Q: How can a small helical protein grip a surface that mixes charged side chains, which water solvates well, with exposed aromatic and aliphatic ones? That is the problem posed by the Phage-Barnase-EndoU-ColicinE5/D-RelE like nuclease 4 domain-containing protein from Selenomonas.

The target is: MAKYTKEDAVNILHKSAEKYNEKLSQKKFMLIYQDNLTGTVKSSVVTFKPLNFKHLTGIQSEIKPAQFFKACLKKRLSTRDFNFDRQGHAQRKLEVLPLMPEVFYNRCWLGPSINNDIYINADYYIGDTRCVLSIGIRTSSFTDVPVTLKKQSIREVVTKECKVYAIASMPLGDKEAPWSLTYCEKGFDPEKWIKL

The starting minibinder, 89 residues long, is: QDEREAYRRTLRSLVRRAQRVIRRASSAGAIRQFAKLIDDILEVAEKMGDERLEELAEDLEDAFYDAADRGSTDFDKVERDLDRLFRAL

Structure prediction before any mutation:
Amino acid sequence: MAKYTKEDAVNILHKSAEKYNEKLSQKKFMLIYQDNLTGTVKSSVVTFKPLNFKHLTGIQSEIKPAQFFKACLKKRLSTRDFNFDRQGHAQRKLEVLPLMPEVFYNRCWLGPSINNDIYINADYYIGDTRCVLSIGIRTSSFTDVPVTLKKQSIREVVTKECKVYAIASMPLGDKEAPWSLTYCEKGFDPEKWIKL
Amino acid sequence: QDEREAYRRTLRSLVRRAQRVIRRASSAGAIRQFAKLIDDILEVAEKMGDERLEELAEDLEDAFYDAADRGSTDFDKVERDLDRLFRAL
């Protein structure tokens, strides 16, 4: 028996889309973290767009990604518009989906993926051990993109969890604006690494 | 000679490369490479600002994720969507 009805899912998707829209969508995030091999400071930039939302939910729907996000955001998704997968992946993702944006605004960990998932291949995960959620990120030629959400501790999905020292955000359309800190570890000097 | 024409050439190159990679998708490595090409295709299509190309790129990504959700090695729909995108270029 599924934990959530489709009616429950509509409500969770709506609330999750609101949080996603407020905190992640149309922004890029700079992550300042410890490299697992060298111990030196590294950075990566992750972008979130409306079209990235659908695949993070695990929901099966004929509605295309950008329109799926819009329907969830406006609470116009019908229970007839989607299905749950048979393995329960979407059910587990819905449990943590509303909390996903908080990873980029709080203390978290980052590490290279340990799985060789043939289908959804994240290069690294970022996550929190307390909320039991991890976001899989794929690198690309432009910026890194979110590709999967797992109800798993960061320790379960990475070869080594490494400290994230600071996180900052900027609207996608801005090229010259200063970054805004969303998280900084006590004692870390973000100005050496981020133009604030 | 504008920035849009340069992006069109880039997108055409990415789509051709993606077509070659998916035809040989017999390994996790090839599928990873293909997924990264899809990400690049989406980004370039968005930069071009062409709504039709953006929709075709989204259809392609969605087809790939649908195949992934099923655990399928059948990429026929993905290949058809790639062909449709290439013909639009």

A: It has to repay the cost of displacing water by matching both charge and shape. All structures and binding effects here are inferred by computation rather than observed. Each variant mutates the parent, the best binder so far, and replaces it only if predicted to bind better.

Q: Does Asp39Gln+Gly71Leu leave binding better or worse than the parent's?

A: Neither; predicted binding is about equal. In binder helix 2, Gln39 trades a salt bridge with target Arg138 for hydrogen bonds to Ser140 and the backbone of Arg138 and Thr143. In a binder loop, Leu71 rests against target Tyr119 in place of a backbone hydrogen bond. Gains and losses may cancel.

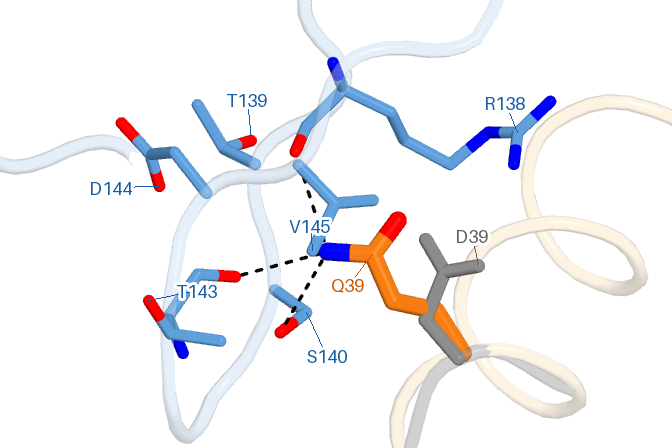
Asp39Gln is shown near target Arg138, Ser140 and Thr143, with the old side chain gray, the new one orange and target residues blue. Throughout, dashed lines are the polar contacts of just the one model drawn; only those that persist from model to model count as bonds in the text.

Q: Would you estimate that Asp59Glu improves, impairs or maintains binding?

A: It likely impairs it. Asp59, in binder helix 3, forms a salt bridge with target Lys64, and the variant cannot be placed reliably on the target. The charge is unchanged, so the extra length may be at fault.

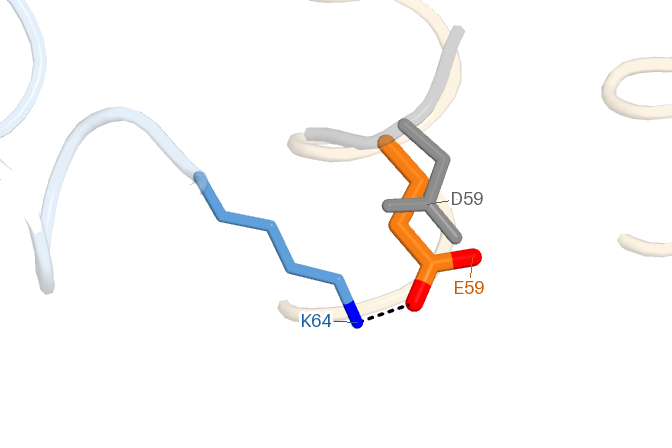
Asp59Glu is shown with target Lys64.

Q: Up, down or flat: binding after Val44Trp?

A: Flat, by prediction. Both side chains lie against target Phe142 from helix 2, and the large ring finds no new partner.

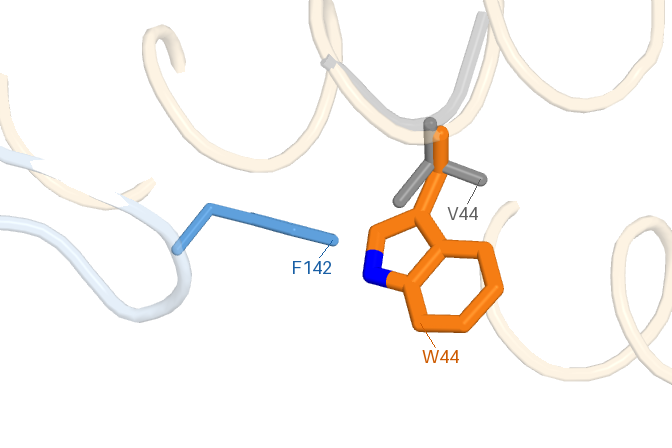
Val44Trp is shown with target Phe142.

Q: Is binding better or worse with Lys36Met+Asp39Glu?

A: Far worse in the prediction. In the parent's helix 2, Lys36 pairs with target Asp123 and hydrogen-bonds to Thr139, while Asp39 pairs with target Arg138. The variant has no dependable bound structure. Methionine cannot make lysine's salt bridge and glutamate may overreach, but their effects cannot be separated.

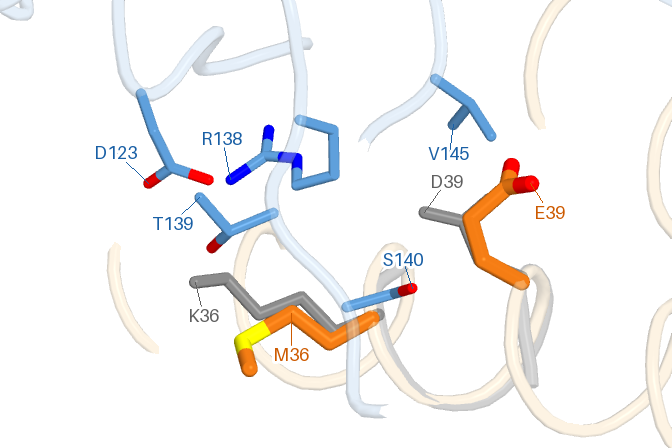
Lys36Met+Asp39Glu is shown with target Asp123, Arg138 and Thr139.

Q: Should Lys47Ala+Asp62Glu improve, impair or maintain binding?

A: It is expected to impair it greatly. Binder Lys47, in helix 2, leans on target Phe142, and Asp62, in helix 3, bridges target Lys54 and Lys64. With no trustworthy arrangement for the variant, lost packing and a displaced charge are only possible explanations.

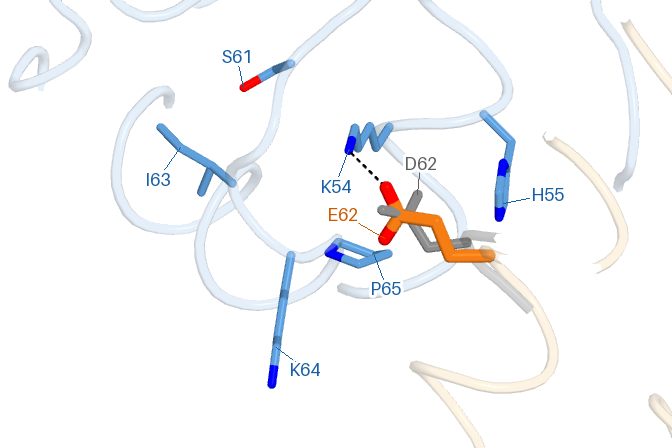
Asp62Glu is shown with target Lys54, His55, Lys64 and Pro65.

Q: Does Ile31Met send binding up or down, or leave it flat?

A: Down, as modelled. From helix 2, Ile31 only grazes target Ile118 and Tyr119. Methionine settles against Tyr119, while binder Lys47 loses contact with target Phe142. These changes do not clearly explain the decline.

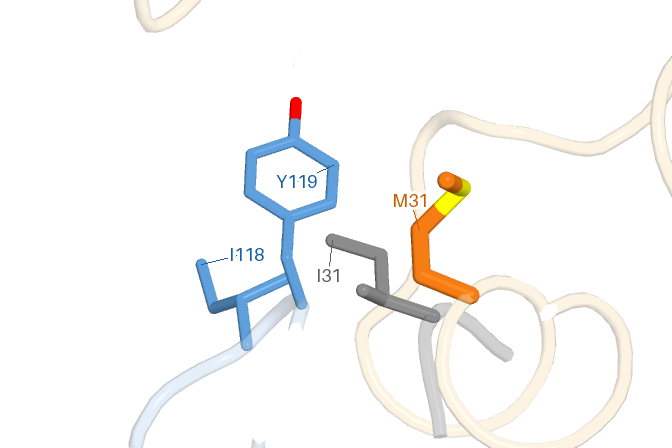
Ile31Met is shown with target Ile118 and Tyr119.

Q: Does Leu42Met bind better or worse than the parent?

A: Worse, by prediction. Leu42 in helix 2 brushes target Leu51, and methionine makes fuller contact, with binder Lys47 again leaving Phe142. The cause is unclear, but closer local packing need not improve the whole interface.

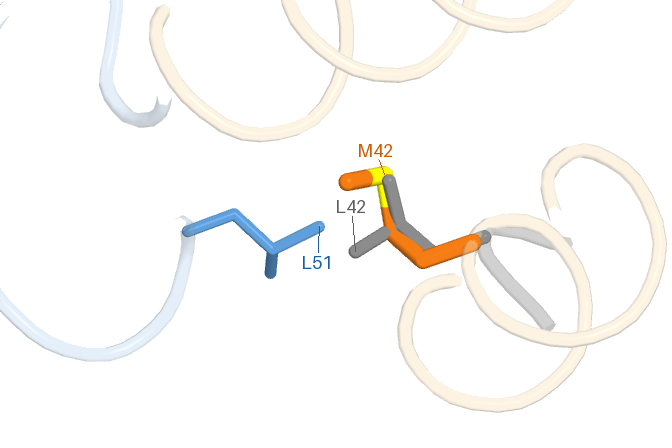
Leu42Met is shown with target Leu51.

Q: What is the estimate for Asp62Glu alone: improved, impaired or maintained?

A: Likely impaired. No convincing complex emerges, which suggests that aspartate's shorter reach suits target Lys54 and Lys64. The drop is smaller than with Lys47Ala included, so that mutation probably carries its own cost.

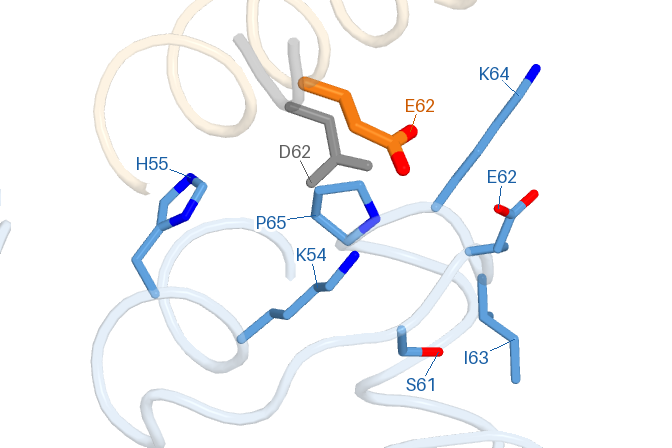
Asp62Glu is shown with target Lys54, His55 and the stretch from Ser61 to Pro65.

Q: Up, down or flat after Asp2Ala+Gly71Arg?

A: Up in the prediction, making this the new parent. Arg71 keeps the loop's backbone hydrogen bond to target Tyr119, lies against that residue and adds a salt bridge to Asp117, though binder Lys47 slips off Phe142. Position 2, in helix 1, has no lasting target contact either way. Arginine is the likelier contributor, but no variant isolates it.

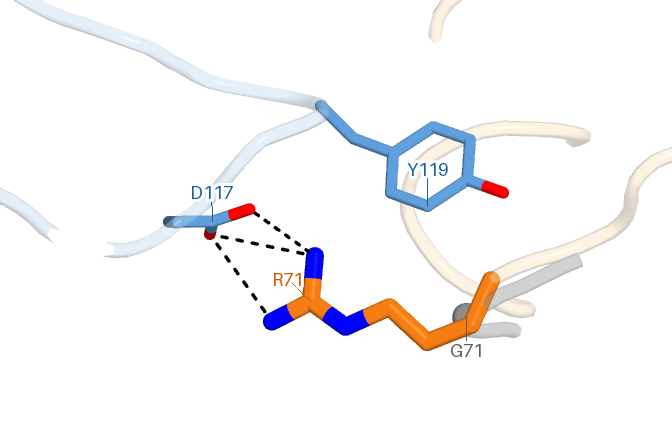
Gly71Arg is shown with target Asp117 and Tyr119.

Q: With Asp69Gln, does the binder hold the target better or worse than the parent does?

A: Better, as computed, and the mutation is carried forward. Asp69 in helix 3 has no stable partner, whereas glutamine hydrogen-bonds to the backbone of target Gly58, plausibly because it is longer and its amide can donate a hydrogen bond. Binder Tyr65 also shifts from target Ile120 and Arg138 to the His55 backbone.

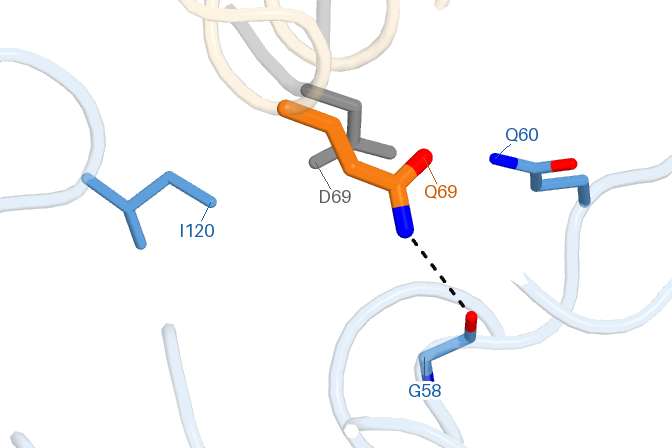
Asp69Gln is shown with target Gly58, Gln60 and Ile120.

Q: Would Ile31Val+Arg32Gln improve, impair or maintain binding?

A: It likely impairs it. Ile31 rests on target Tyr119 in this parent, but valine only skims Ile118. Its helix 2 neighbour Gln32 stays against target Asn121 and hydrogen-bonds to Asp123. Lost hydrophobic contact or lost positive charge could be responsible.

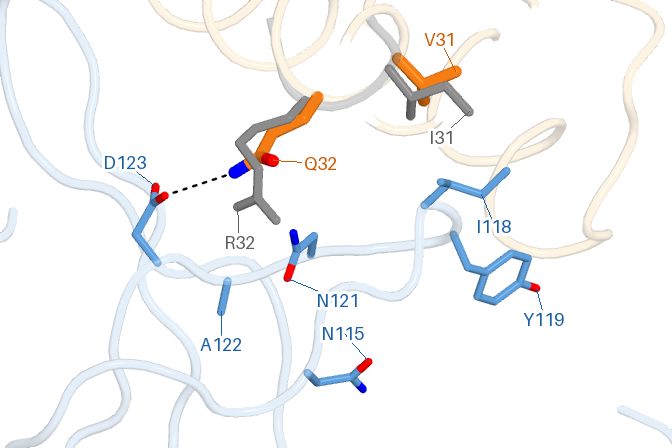
Ile31Val+Arg32Gln is shown with target Ile118, Tyr119, Asn121 and Asp123.

Q: Is binding up, down or flat with Val44Met?

A: Flat, as modelled. Methionine meets target Phe142 just as valine and tryptophan do, so extra hydrophobic bulk seems to buy nothing here.

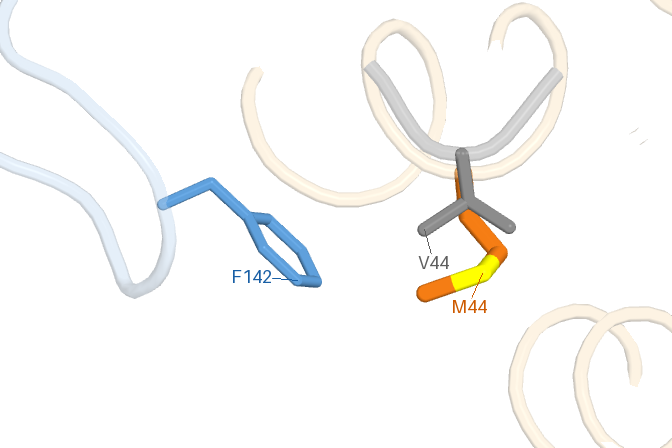
Val44Met is shown with target Phe142.

Q: Better or worse with Glu43Leu+Glu61His?

A: Predicted binding is worse. In helix 2, Leu43 touches target Phe142 and Thr143 but gives up the salt bridge to Lys49. In helix 3, His61 loses glutamate's hydrogen bond to target His55 and scarcely reaches Leu51. The added packing apparently fails to repay these polar losses.

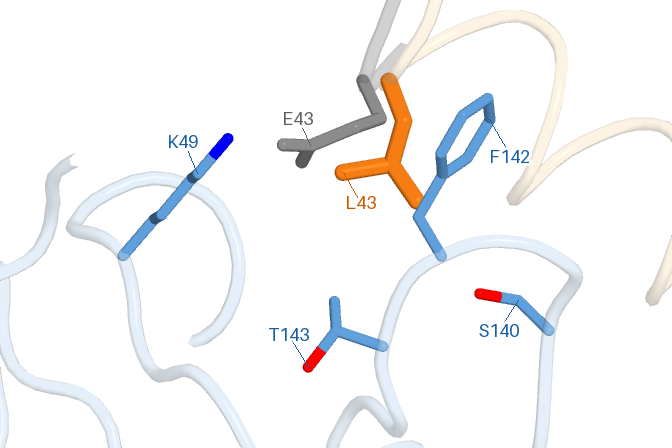
Glu43Leu is shown with target Lys49, Phe142 and Thr143.

Q: Do you expect Lys47Arg+Glu61Tyr to improve, impair or maintain binding?

A: It likely improves it, and becomes the parent. Arg47 lies against target Phe142, which lysine hardly reaches in the previous parent. Tyr61 gives up the hydrogen bond to target His55 but nestles among Leu51, His55 and Pro65 and hydrogen-bonds to Asn52. A ring with a polar tip seems suited to that mixed patch, though either mutation could supply the gain.

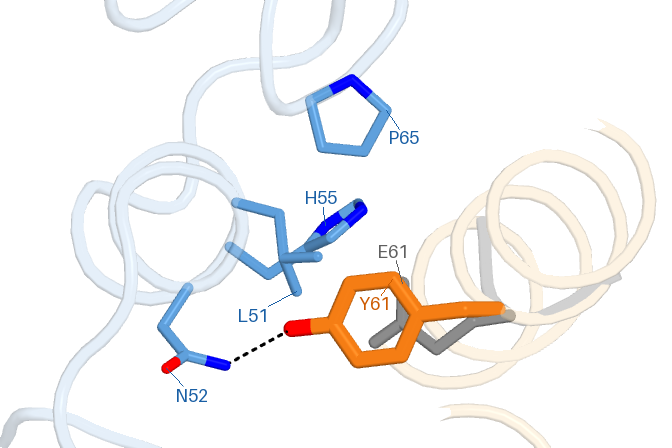
Glu61Tyr is shown with target Leu51, Asn52, His55 and Pro65.

Q: Up, down or flat for Leu42Glu+Asp66Ser?

A: Flat in the prediction, so the parent stays. Glu42 contacts target Leu51 as leucine does, perhaps through its methylene groups. Position 66 in helix 3 remains at the fringe, near target His55.

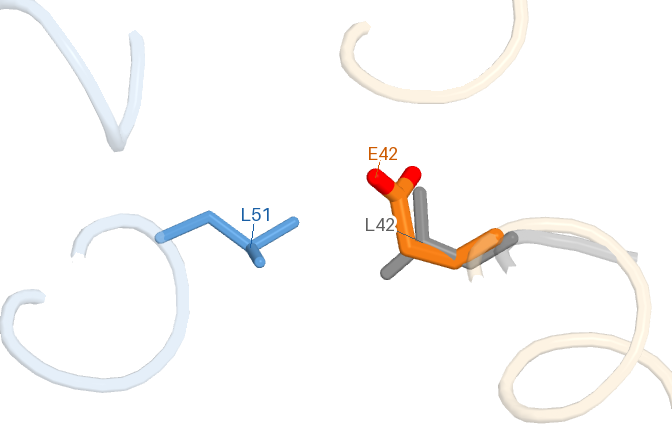
Leu42Glu is shown with target Leu51.

Q: Does Arg32Ala+Ala68Leu leave binding better or worse?

A: Neither; computed binding is about equal. Ala32 still touches target Asn121 but loses arginine's hydrogen bond to Asn115 and salt bridge to Asp123. Leu68, in helix 3, sits on target Tyr119 as alanine does. Either the arginine's bonds add little or leucine compensates.

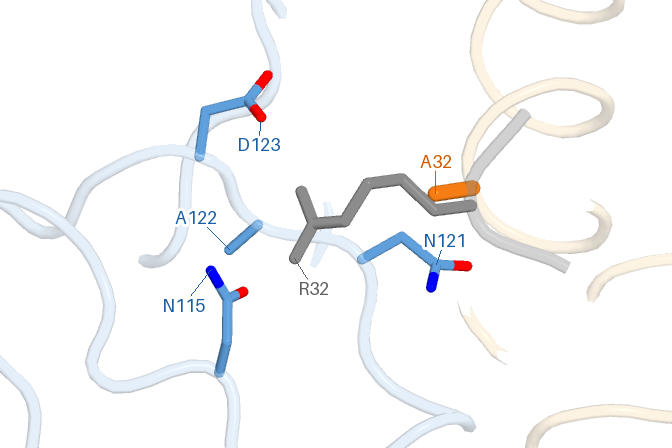
Arg32Ala is shown with target Asn115, Asn121 and Asp123.

Q: Which design is best overall?

A: The one carrying Asp2Ala+Lys47Arg+Glu61Tyr+Asp69Gln+Gly71Arg. It is predicted to bind far better than the start, with a confidently modelled interface.

Its sequence is: QAEREAYRRTLRSLVRRAQRVIRRASSAGAIRQFAKLIDDILEVAERMGDERLEELAEDLYDAFYDAAQRRSTDFDKVERDLDRLFRAL

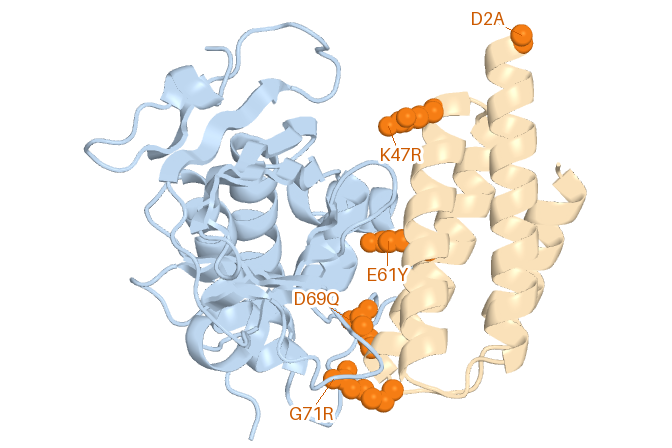
The final complex is shown with the target pale blue, the binder pale orange and side chains that differ from the start as orange spheres.

Q: What does this target want from a binder?

A: The predictions favor matched charges along helices 2 and 3: binder Lys36 facing target Asp123, Asp39 facing Arg138, Glu43 and Glu46 facing Lys49, and short aspartates at 59 and 62 facing Lys64 and Lys54. Around these, they favor a glutamine at 69 that reaches the target backbone. With less certain individual credit, they also favor tyrosine at 61 beside target Leu51 and His55, arginine at 47 on Phe142, and arginine at 71 by Asp117 and Tyr119.

They argue against lengthening binder Asp59 or Asp62 and against methionine at 31 or 42. Paired mutations also caution against removing the charge at 36 or 43, or shrinking 31 or 47. Position 44 accepts larger hydrophobic side chains, but with no predicted gain.